The target was the ATP synthase epsilon chain from Hyphomicrobiales.

Target sequence: MATVPLELVAPERLLFSGDVASVILPSVAGEMQVMPGHAPVIAVLEPGIITIDSGAGSSQRLFVRGGLAEIRPDNISILADYAVPVAELSPEVLDVEITSVETLVASATSDAGRMAASTRLMRLTELRMQVLR

Starting nanobody, numbered sequentially along the chain: QVQLVETGGGLVQAGGSLRLSCAASGSISSIRGMGWFRQAPGKEREFVATILLLSGNTYYADSVKGRFTISRDNGKNMVYLQMHSLKPEDTAIYYCAAGRVVTENFEENVDYWGQGTQVTVSS

A model of the two together, with the target as the first chain:
């Protein structure tokens, strides 16, 4: 089973360090899946869920507010502005994020910007419903 | 299989310093973090410090922050715990720990433990 080392950190938080089979990132350019040997790229992250697949049927889900992913064929480094495991999310945290994105939708000056913000809002709203469960 | 061997324990007076070492051998290429835990007589084992082997980022328990420093050798198979300003409360068996996955709750992800080394701080 092919794997690649992943480190995901936020200020003063040790979110994940280990080998992974894949990671799914909420990139500003669209959701992307990264696997071992992926071509070098720097991805800017938007608010959303990082899904980590370590292989053998286990996965971990982390909310990130934003950040940067440096992807190389032999390692992945993610520096998040704010991140927590999805299990630790609260409605209050998500309501702050939703309000922020609602403001972006309302203030967008281009169709592309408004559509991107609306997509973020849809995804956050879906997550908010999951947290209520 | 990974083997962890601690050295550097001993007896020291309060206010003194010690440096613990942990040597890792075996299948170490998959190890992503190494750290130290300690267990005082009659107490549960507690986290002391950890270092991520890819980035070198370090994390400390509040009780040792500012007094202890975790670091690593260039080959990533040696980890050190430099202890300064030692107190009688630091008296414990210190265990080296290593894991293939490291998260905020590192103890749950520890795959390998050392045998431990005694640190005794006299007043």
């Amino acid at each position: 089973m092919a794997t690649v080392p992943l480190e995901l950190v936020a200020p003063e938080r040790l979110l994940f360090s280990g080998d992974v089979a894949s990671v799914i990132l909420p990139s500003v350019a669209g959701e992307m899946q990264v696997m071992p040997g992926h071509a070098p790229v720097i991805a800017v992250l938007e608010p959303g869920i990082i899904t980590i697949d370590s292989g053998a049927g286990s996965s971990q889900r982390l909310f990130v507010r934003g950040g940067l992913a440096e992807i190389r064929p032999d390692n992945i480094s993610i520096l998040a502005d704010y991140a927590v495991p999805v299990a630790e999310l609260s409605p209050e945290v998500l309501d702050v994020e939703i309000t922020s994105v609602e403001t972006l939708v309302a203030s967008a000056t281009s169709d592309a910007g408004r559509m991107a913000a609306s997509t973020r809002l849809m995804r956050l709203t879906e997550l908010r419903m999951q947290v209520l469960r | 299989q990974v083997q962890l061997v601690e050295t550097g324990g001993g007896l020291v007076q309060a206010g003194g310093s010690l440096r613990l070492s942990c040597a890792a051998s075996g299948s170490i290429s998959s190890i992503r973090g190494m750290g130290w835990f300690r267990q005082a007589p009659g107490k549960e084992r507690e986290f002391v410090a950890t270092i991520l082997l890819l980035s070198g980022n370090t994390y400390y328990a509040d009780s040792v922050k500012g007094r202890f420093t975790i670091s690593r050798d260039n080959g990533k198979n040696m980890v050190y715990l430099q202890m300064h300003s030692l107190k009688p409360e630091d008296t414990a068996i210190y265990y080296c720990a290593a894991g293939r996955v490291v998260t905020e709750n590192f103890e749950e992800n520890v795959d390998y433990w050392g045998q431990g080394t005694q640190v005794t701080v006299s007043s």

Every structure and binding outcome here came from computational prediction, and nothing was measured.

## Round 1: positions 52 and 100

With L52->S in CDR2 and R100->S in CDR3, the modelled interface deteriorated sharply. In the parent, L52 had rested against target E7, L14 and S17, while R100 only grazed the surface. The variant could not be placed reliably, probably because serine was too small and polar to replace the leucine, though neither mutation was tested alone.

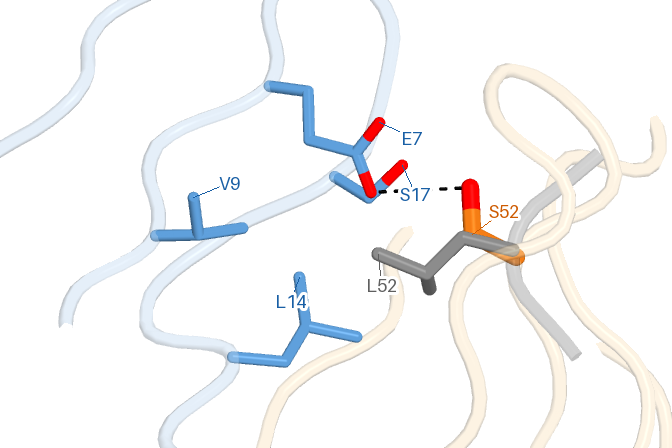
L52->S near target E7, V9, L14 and S17, with the old side chain gray, the new one orange and target residues blue. These views use one predicted model apiece and draw its polar contacts as dashes; the text follows the consensus of the predictions, so the two can differ.

## Round 2: positions 102 and 104

The CDR3 mutations V102->L and E104->D improved the modelled interface, and both were carried into the new parent. L102 kept the backbone hydrogen bond with target S17 but lost valine's packing on target L14. D104 retained the salt bridge to target R13 and the backbone pairing with target L14, and now also packed against both and made a further hydrogen bond to the L14 backbone. Unlike the glutamate, it was not close to the like-charged target E88.

The shorter acid may have fitted this strand better, outweighing the packing that binder L54, Y59 and T103 lost with target E7, R13 and F16, respectively. Its effect could not be separated from that of L102.

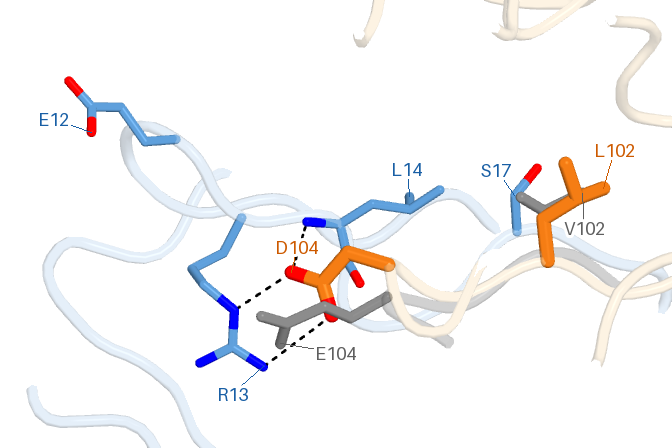
E104->D and V102->L beside target E12, R13, L14 and S17.

## Round 3: positions 30 and 104

Combining S30->H in CDR1 with D104->R made the modelled interface deteriorate badly, leaving no dependable pose. S30 had only brushed target D19. The likelier cause was the charge reversal at 104, which would put a positive side chain opposite target R13, the aspartate's salt bridge partner.

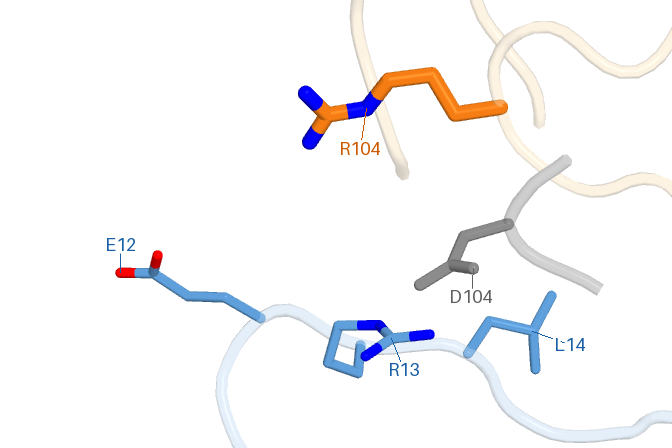
D104->R overlaid on the parent's pose, with target E12, R13 and L14.

## Round 4: positions 32, 55 and 101

R32->G, S55->A and V101->I changed one residue in each CDR, and the modelled interface deteriorated severely. R32 had formed a salt bridge with target D19, S55 had hydrogen bonded to target E7, and V101 had leaned on target F16. Glycine and alanine cannot supply those polar side-chain contacts, but without a credible complex the blame could not be divided.

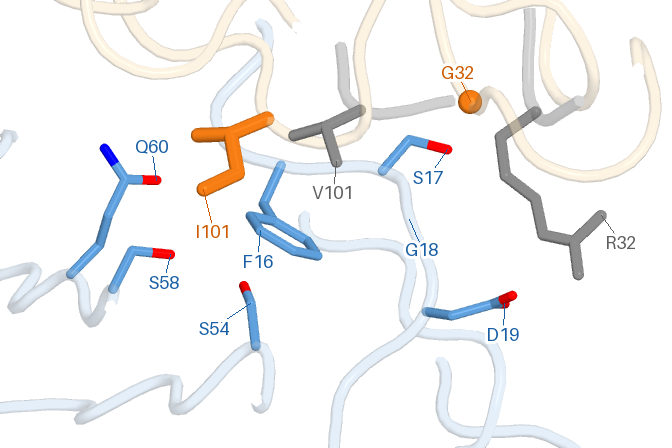
V101->I and R32->G with target F16, S17, G18 and D19.

## Round 5: positions 54 and 103

The modelled interface deteriorated greatly with L54->K and T103->V. L54 had packed against target P5, and T103 against target L15. The variant had no trustworthy placement to inspect. Lysine brought charge to a nonpolar contact and valine removed threonine's hydroxyl, so either could have mattered.

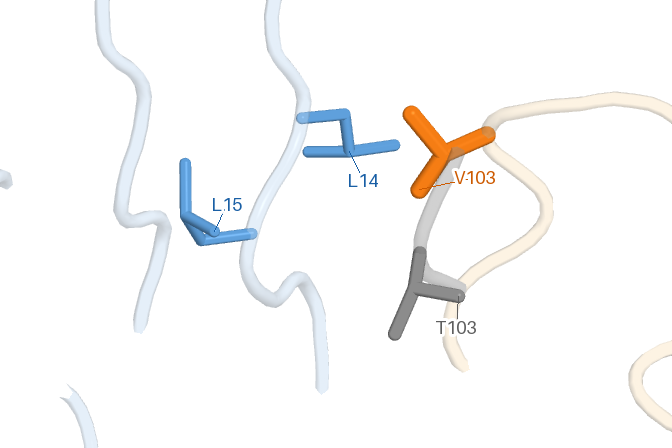
T103->V superimposed on the parent's pose beside target L14 and L15.

## Round 6: positions 54 and 104

After L54->F and D104->L, the modelled interface deteriorated so far that no convincing pose emerged. Leucine resembles aspartate in shape but cannot form a salt bridge with target R13, which plausibly explained the loss. A bulkier ring beside target P5 may have contributed.

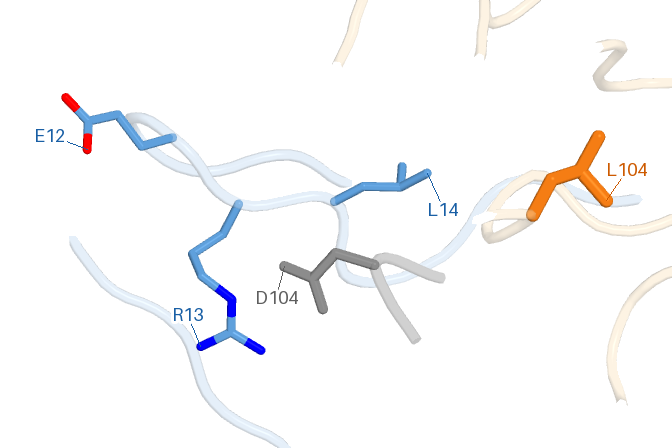
D104->L laid onto the parent's pose, with target E12, R13 and L14.

## Round 7: positions 102 and 103

Pairing the reversion L102->V with T103->I produced a large deterioration in the modelled interface, and the binder's placement became uncertain. V102 had supported the backbone bond to target S17 in the starting design. Suspicion therefore fell more on isoleucine, which replaced the smaller, polar threonine against target L15.

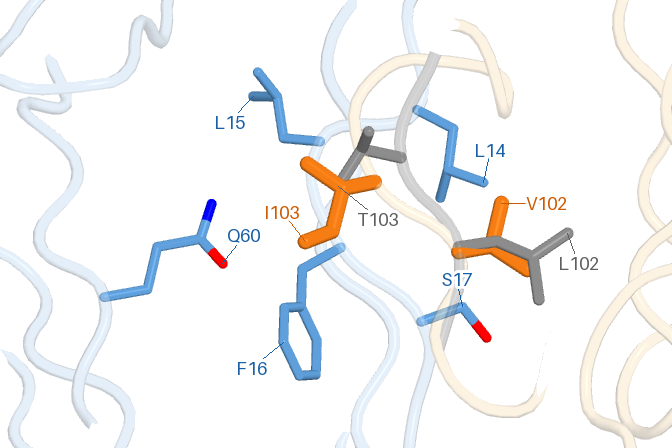
L102->V and T103->I with target L14, L15, F16, S17 and Q60.

## Round 8: positions 54, 57 and 100

With L54->I, N57->R and R100->Y, the modelled interface improved, and this variant became the parent. In CDR2, N57 had scarcely reached target E7 and V9, whereas the longer R57 packed against V9. I54 gave up leucine's packing on target P5 for glancing contacts, and Y100 stayed peripheral, near target S17 and G18.

The added packing was a plausible source of the gain, and a positive charge may have suited the area around target E7, although no salt bridge appeared. None of the three mutations could be credited alone.

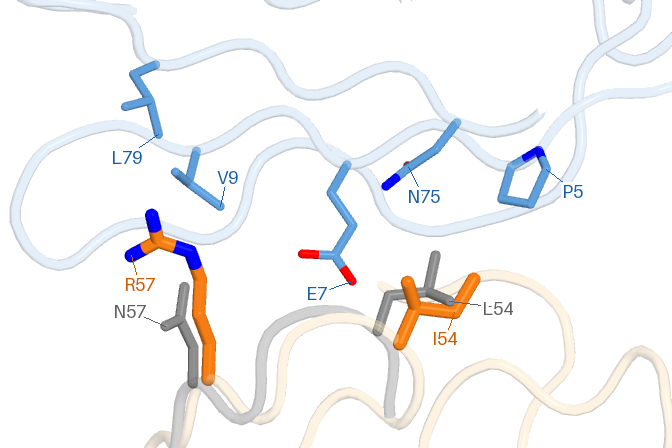
L54->I and N57->R near target P5, E7, V9, N75 and L79.

## Round 9: positions 32 and 54

R32->L and I54->M caused the modelled interface to deteriorate steeply, with no reliable pose. I54 had made little contact, while R32 had lain against target G18 and paired with target D19. Losing that charge pair seemed the more likely problem.

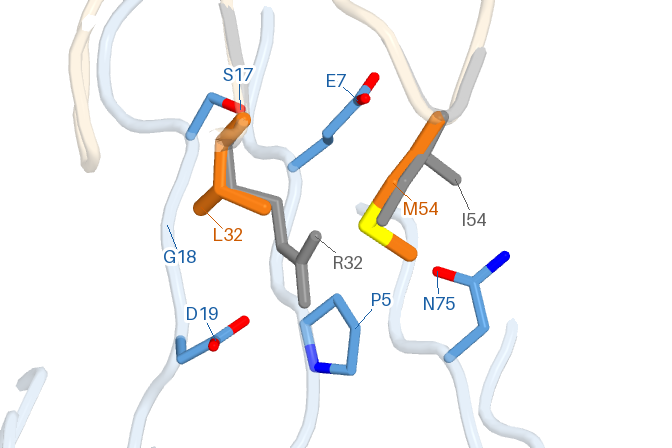
R32->L and I54->M on the parent's pose, with target P5, E7, G18 and D19.

## Round 10: positions 57, 104 and 106

The modelled interface deteriorated heavily under R57->S, D104->E and F106->L. No credible complex was predicted. Serine probably could not reach target V9 as arginine had, and glutamate may have loosened the fit on target R13 and L14. F106, in CDR3, had only skimmed target L14, so its contacts said little about its role.

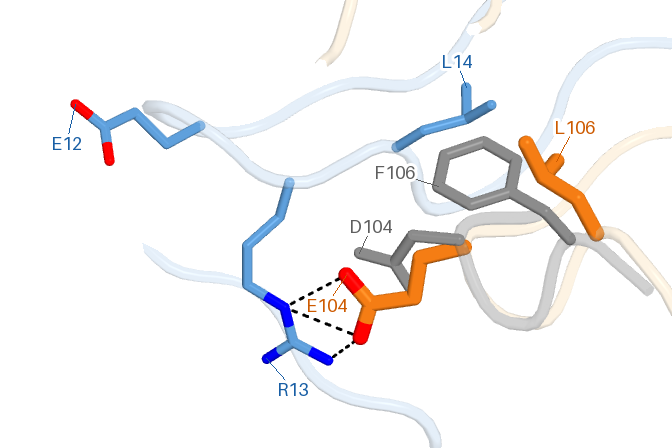
D104->E and F106->L beside target E12, R13 and L14.

## Round 11: positions 57 and 103

R57->N came with T103->I, and the modelled interface deteriorated drastically, leaving the pose unresolved. The reversion presumably gave up the packing on target V9, but earlier parents had docked with N57. That pointed again toward the threonine replacement beside target L15.

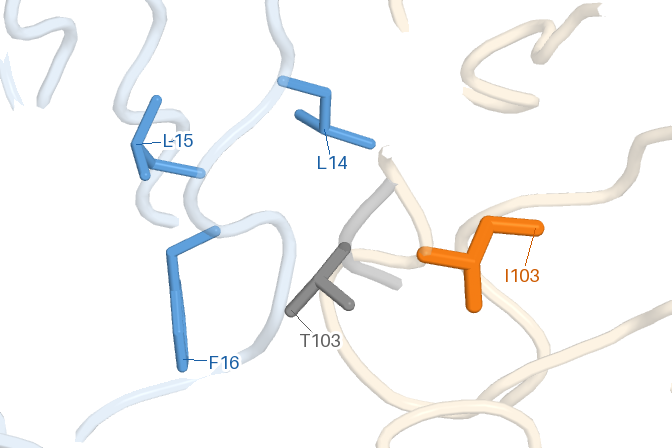
T103->I with target L14, L15 and F16.

## Round 12: positions 100 and 103

Y100->R together with T103->I led to a major deterioration of the modelled interface. This time there was a pose to examine. Position 100 remained marginal, but I103 packed on target Q60 instead of target L15. Binder D104 lost its packing and extra hydrogen bond with target L14, and binder L52 no longer packed on target S17.

New contacts from binder Y59 to target V9, A10 and E12 did not compensate. Isoleucine may have shifted CDR3 out of its close fit along the strand.

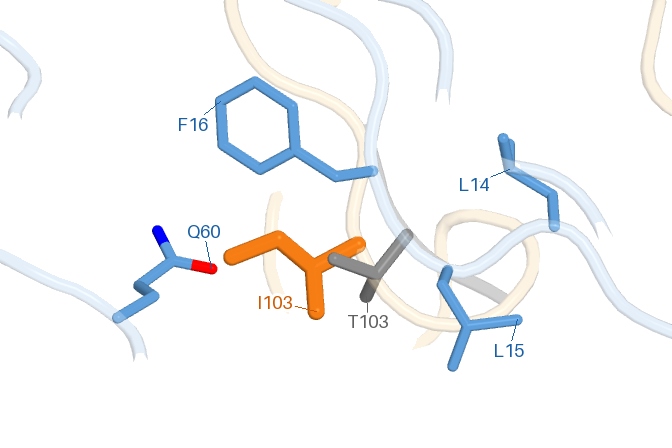
T103->I among target L14, L15, F16 and Q60.

## Round 13: positions 54, 102 and 104

When I54->R joined the reversions L102->V and D104->E, the modelled interface deteriorated, though less than in the previous round. Binder R54, V102 and Y59 gained packing on target P5, L14 and R13, respectively. E104 kept the salt bridge and backbone pairing, but lost aspartate's packing on target R13 and L14 and its extra hydrogen bond. This fitted a preference for the shorter acid without isolating it.

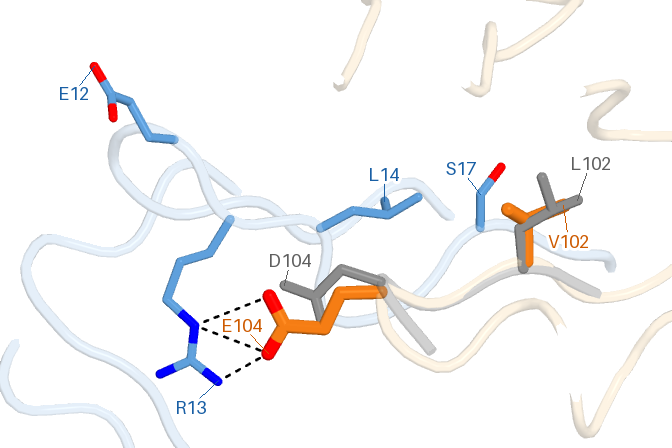
D104->E and L102->V near target E12, R13, L14 and S17.

## Round 14: positions 59 and 100

Y59->L in CDR2 and Y100->S made the modelled interface deteriorate markedly. L59 still packed on target L14 and added target R13, S100 remained at the fringe, and binder K65 gained a salt bridge with target E12. The contacts did not explain this result.

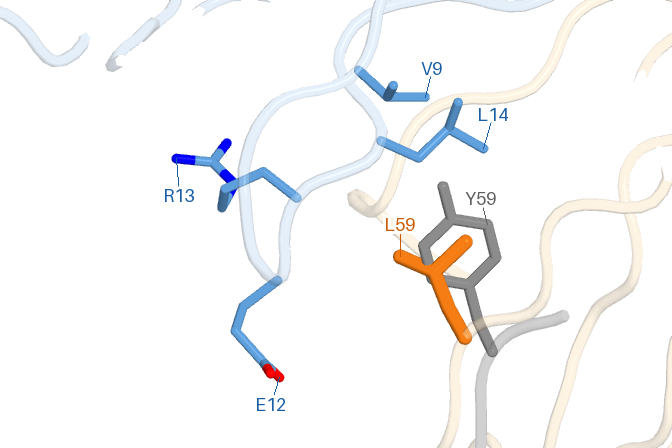
Y59->L with target V9, E12, R13 and L14.

## Round 15: positions 32 and 104

A severe deterioration of the modelled interface followed R32->N and D104->E, and the binder could not be positioned with confidence. Neutral, shorter asparagine could not preserve the salt bridge to target D19. Since other designs had docked with E104, losing R32 was the stronger suspect.

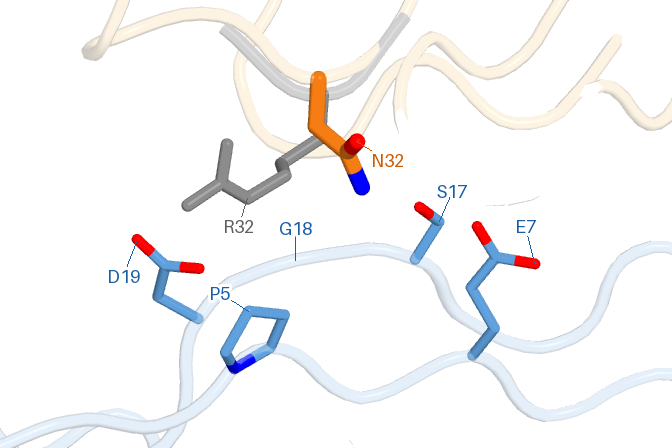
R32->N overlaid on the parent's pose, with target S17, G18 and D19.

## Round 16: positions 30, 52 and 101

With S30->H, L52->N and V101->W, the modelled interface deteriorated sharply and no dependable pose remained. S30 had been peripheral, but asparagine put a polar group where leucine had packed on target E7, L14 and S17. Tryptophan may also have been too large for valine's place against target F16.

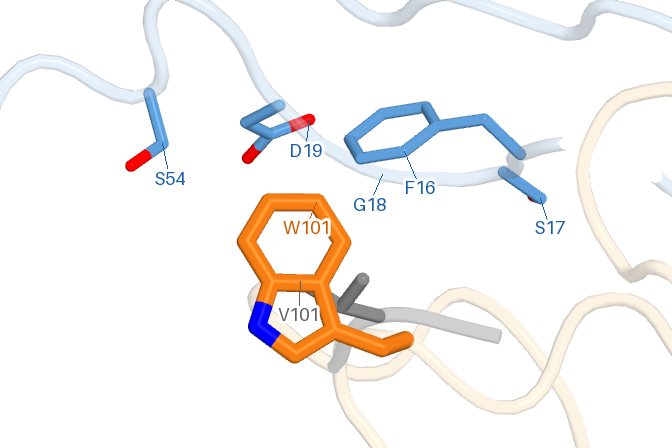
V101->W laid onto the parent's pose near target F16, S17, G18 and D19.

## What the predictions favored

The best design came from round 8 and carried L54->I, N57->R, R100->Y, V102->L and E104->D. Its modelled interface was greatly improved over the start and was predicted with moderate confidence.

Final sequence: QVQLVETGGGLVQAGGSLRLSCAASGSISSIRGMGWFRQAPGKEREFVATILLISGRTYYADSVKGRFTISRDNGKNMVYLQMHSLKPEDTAIYYCAAGYVLTDNFEENVDYWGQGTQVTVSS

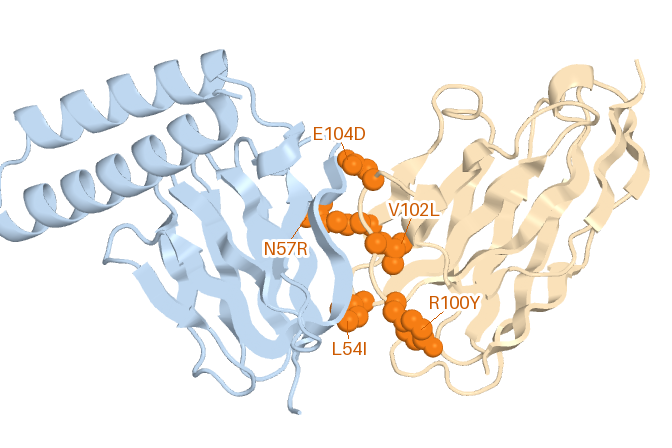
The final complex, with the target pale blue, the binder pale orange and side chains that differ from the start as orange spheres.

The predictions favored a CDR3 running along the target strand from R13 to S17, with backbone hydrogen bonds from binder positions 102 and 104. Salt bridges flanked this stretch: a short acid at binder 104 met target R13, and arginine at binder 32 met target D19. Between them, the favored binder had compact valine at 101 against target F16, leucine at 102, and threonine at 103 against target L15.

In CDR2, the models favored leucine at 52 and tyrosine at 59 over target L14, a small hydrogen-bonding residue at 55 for target E7, and a long side chain such as arginine at 57 to reach target V9. Binder positions 54 and 100 made little direct contact.

Because mutations always came in groups, these individual preferences remained inferences. On that basis, the predictions argued against removing either flanking charge, making 52 polar, enlarging 101, or replacing T103 with valine or isoleucine.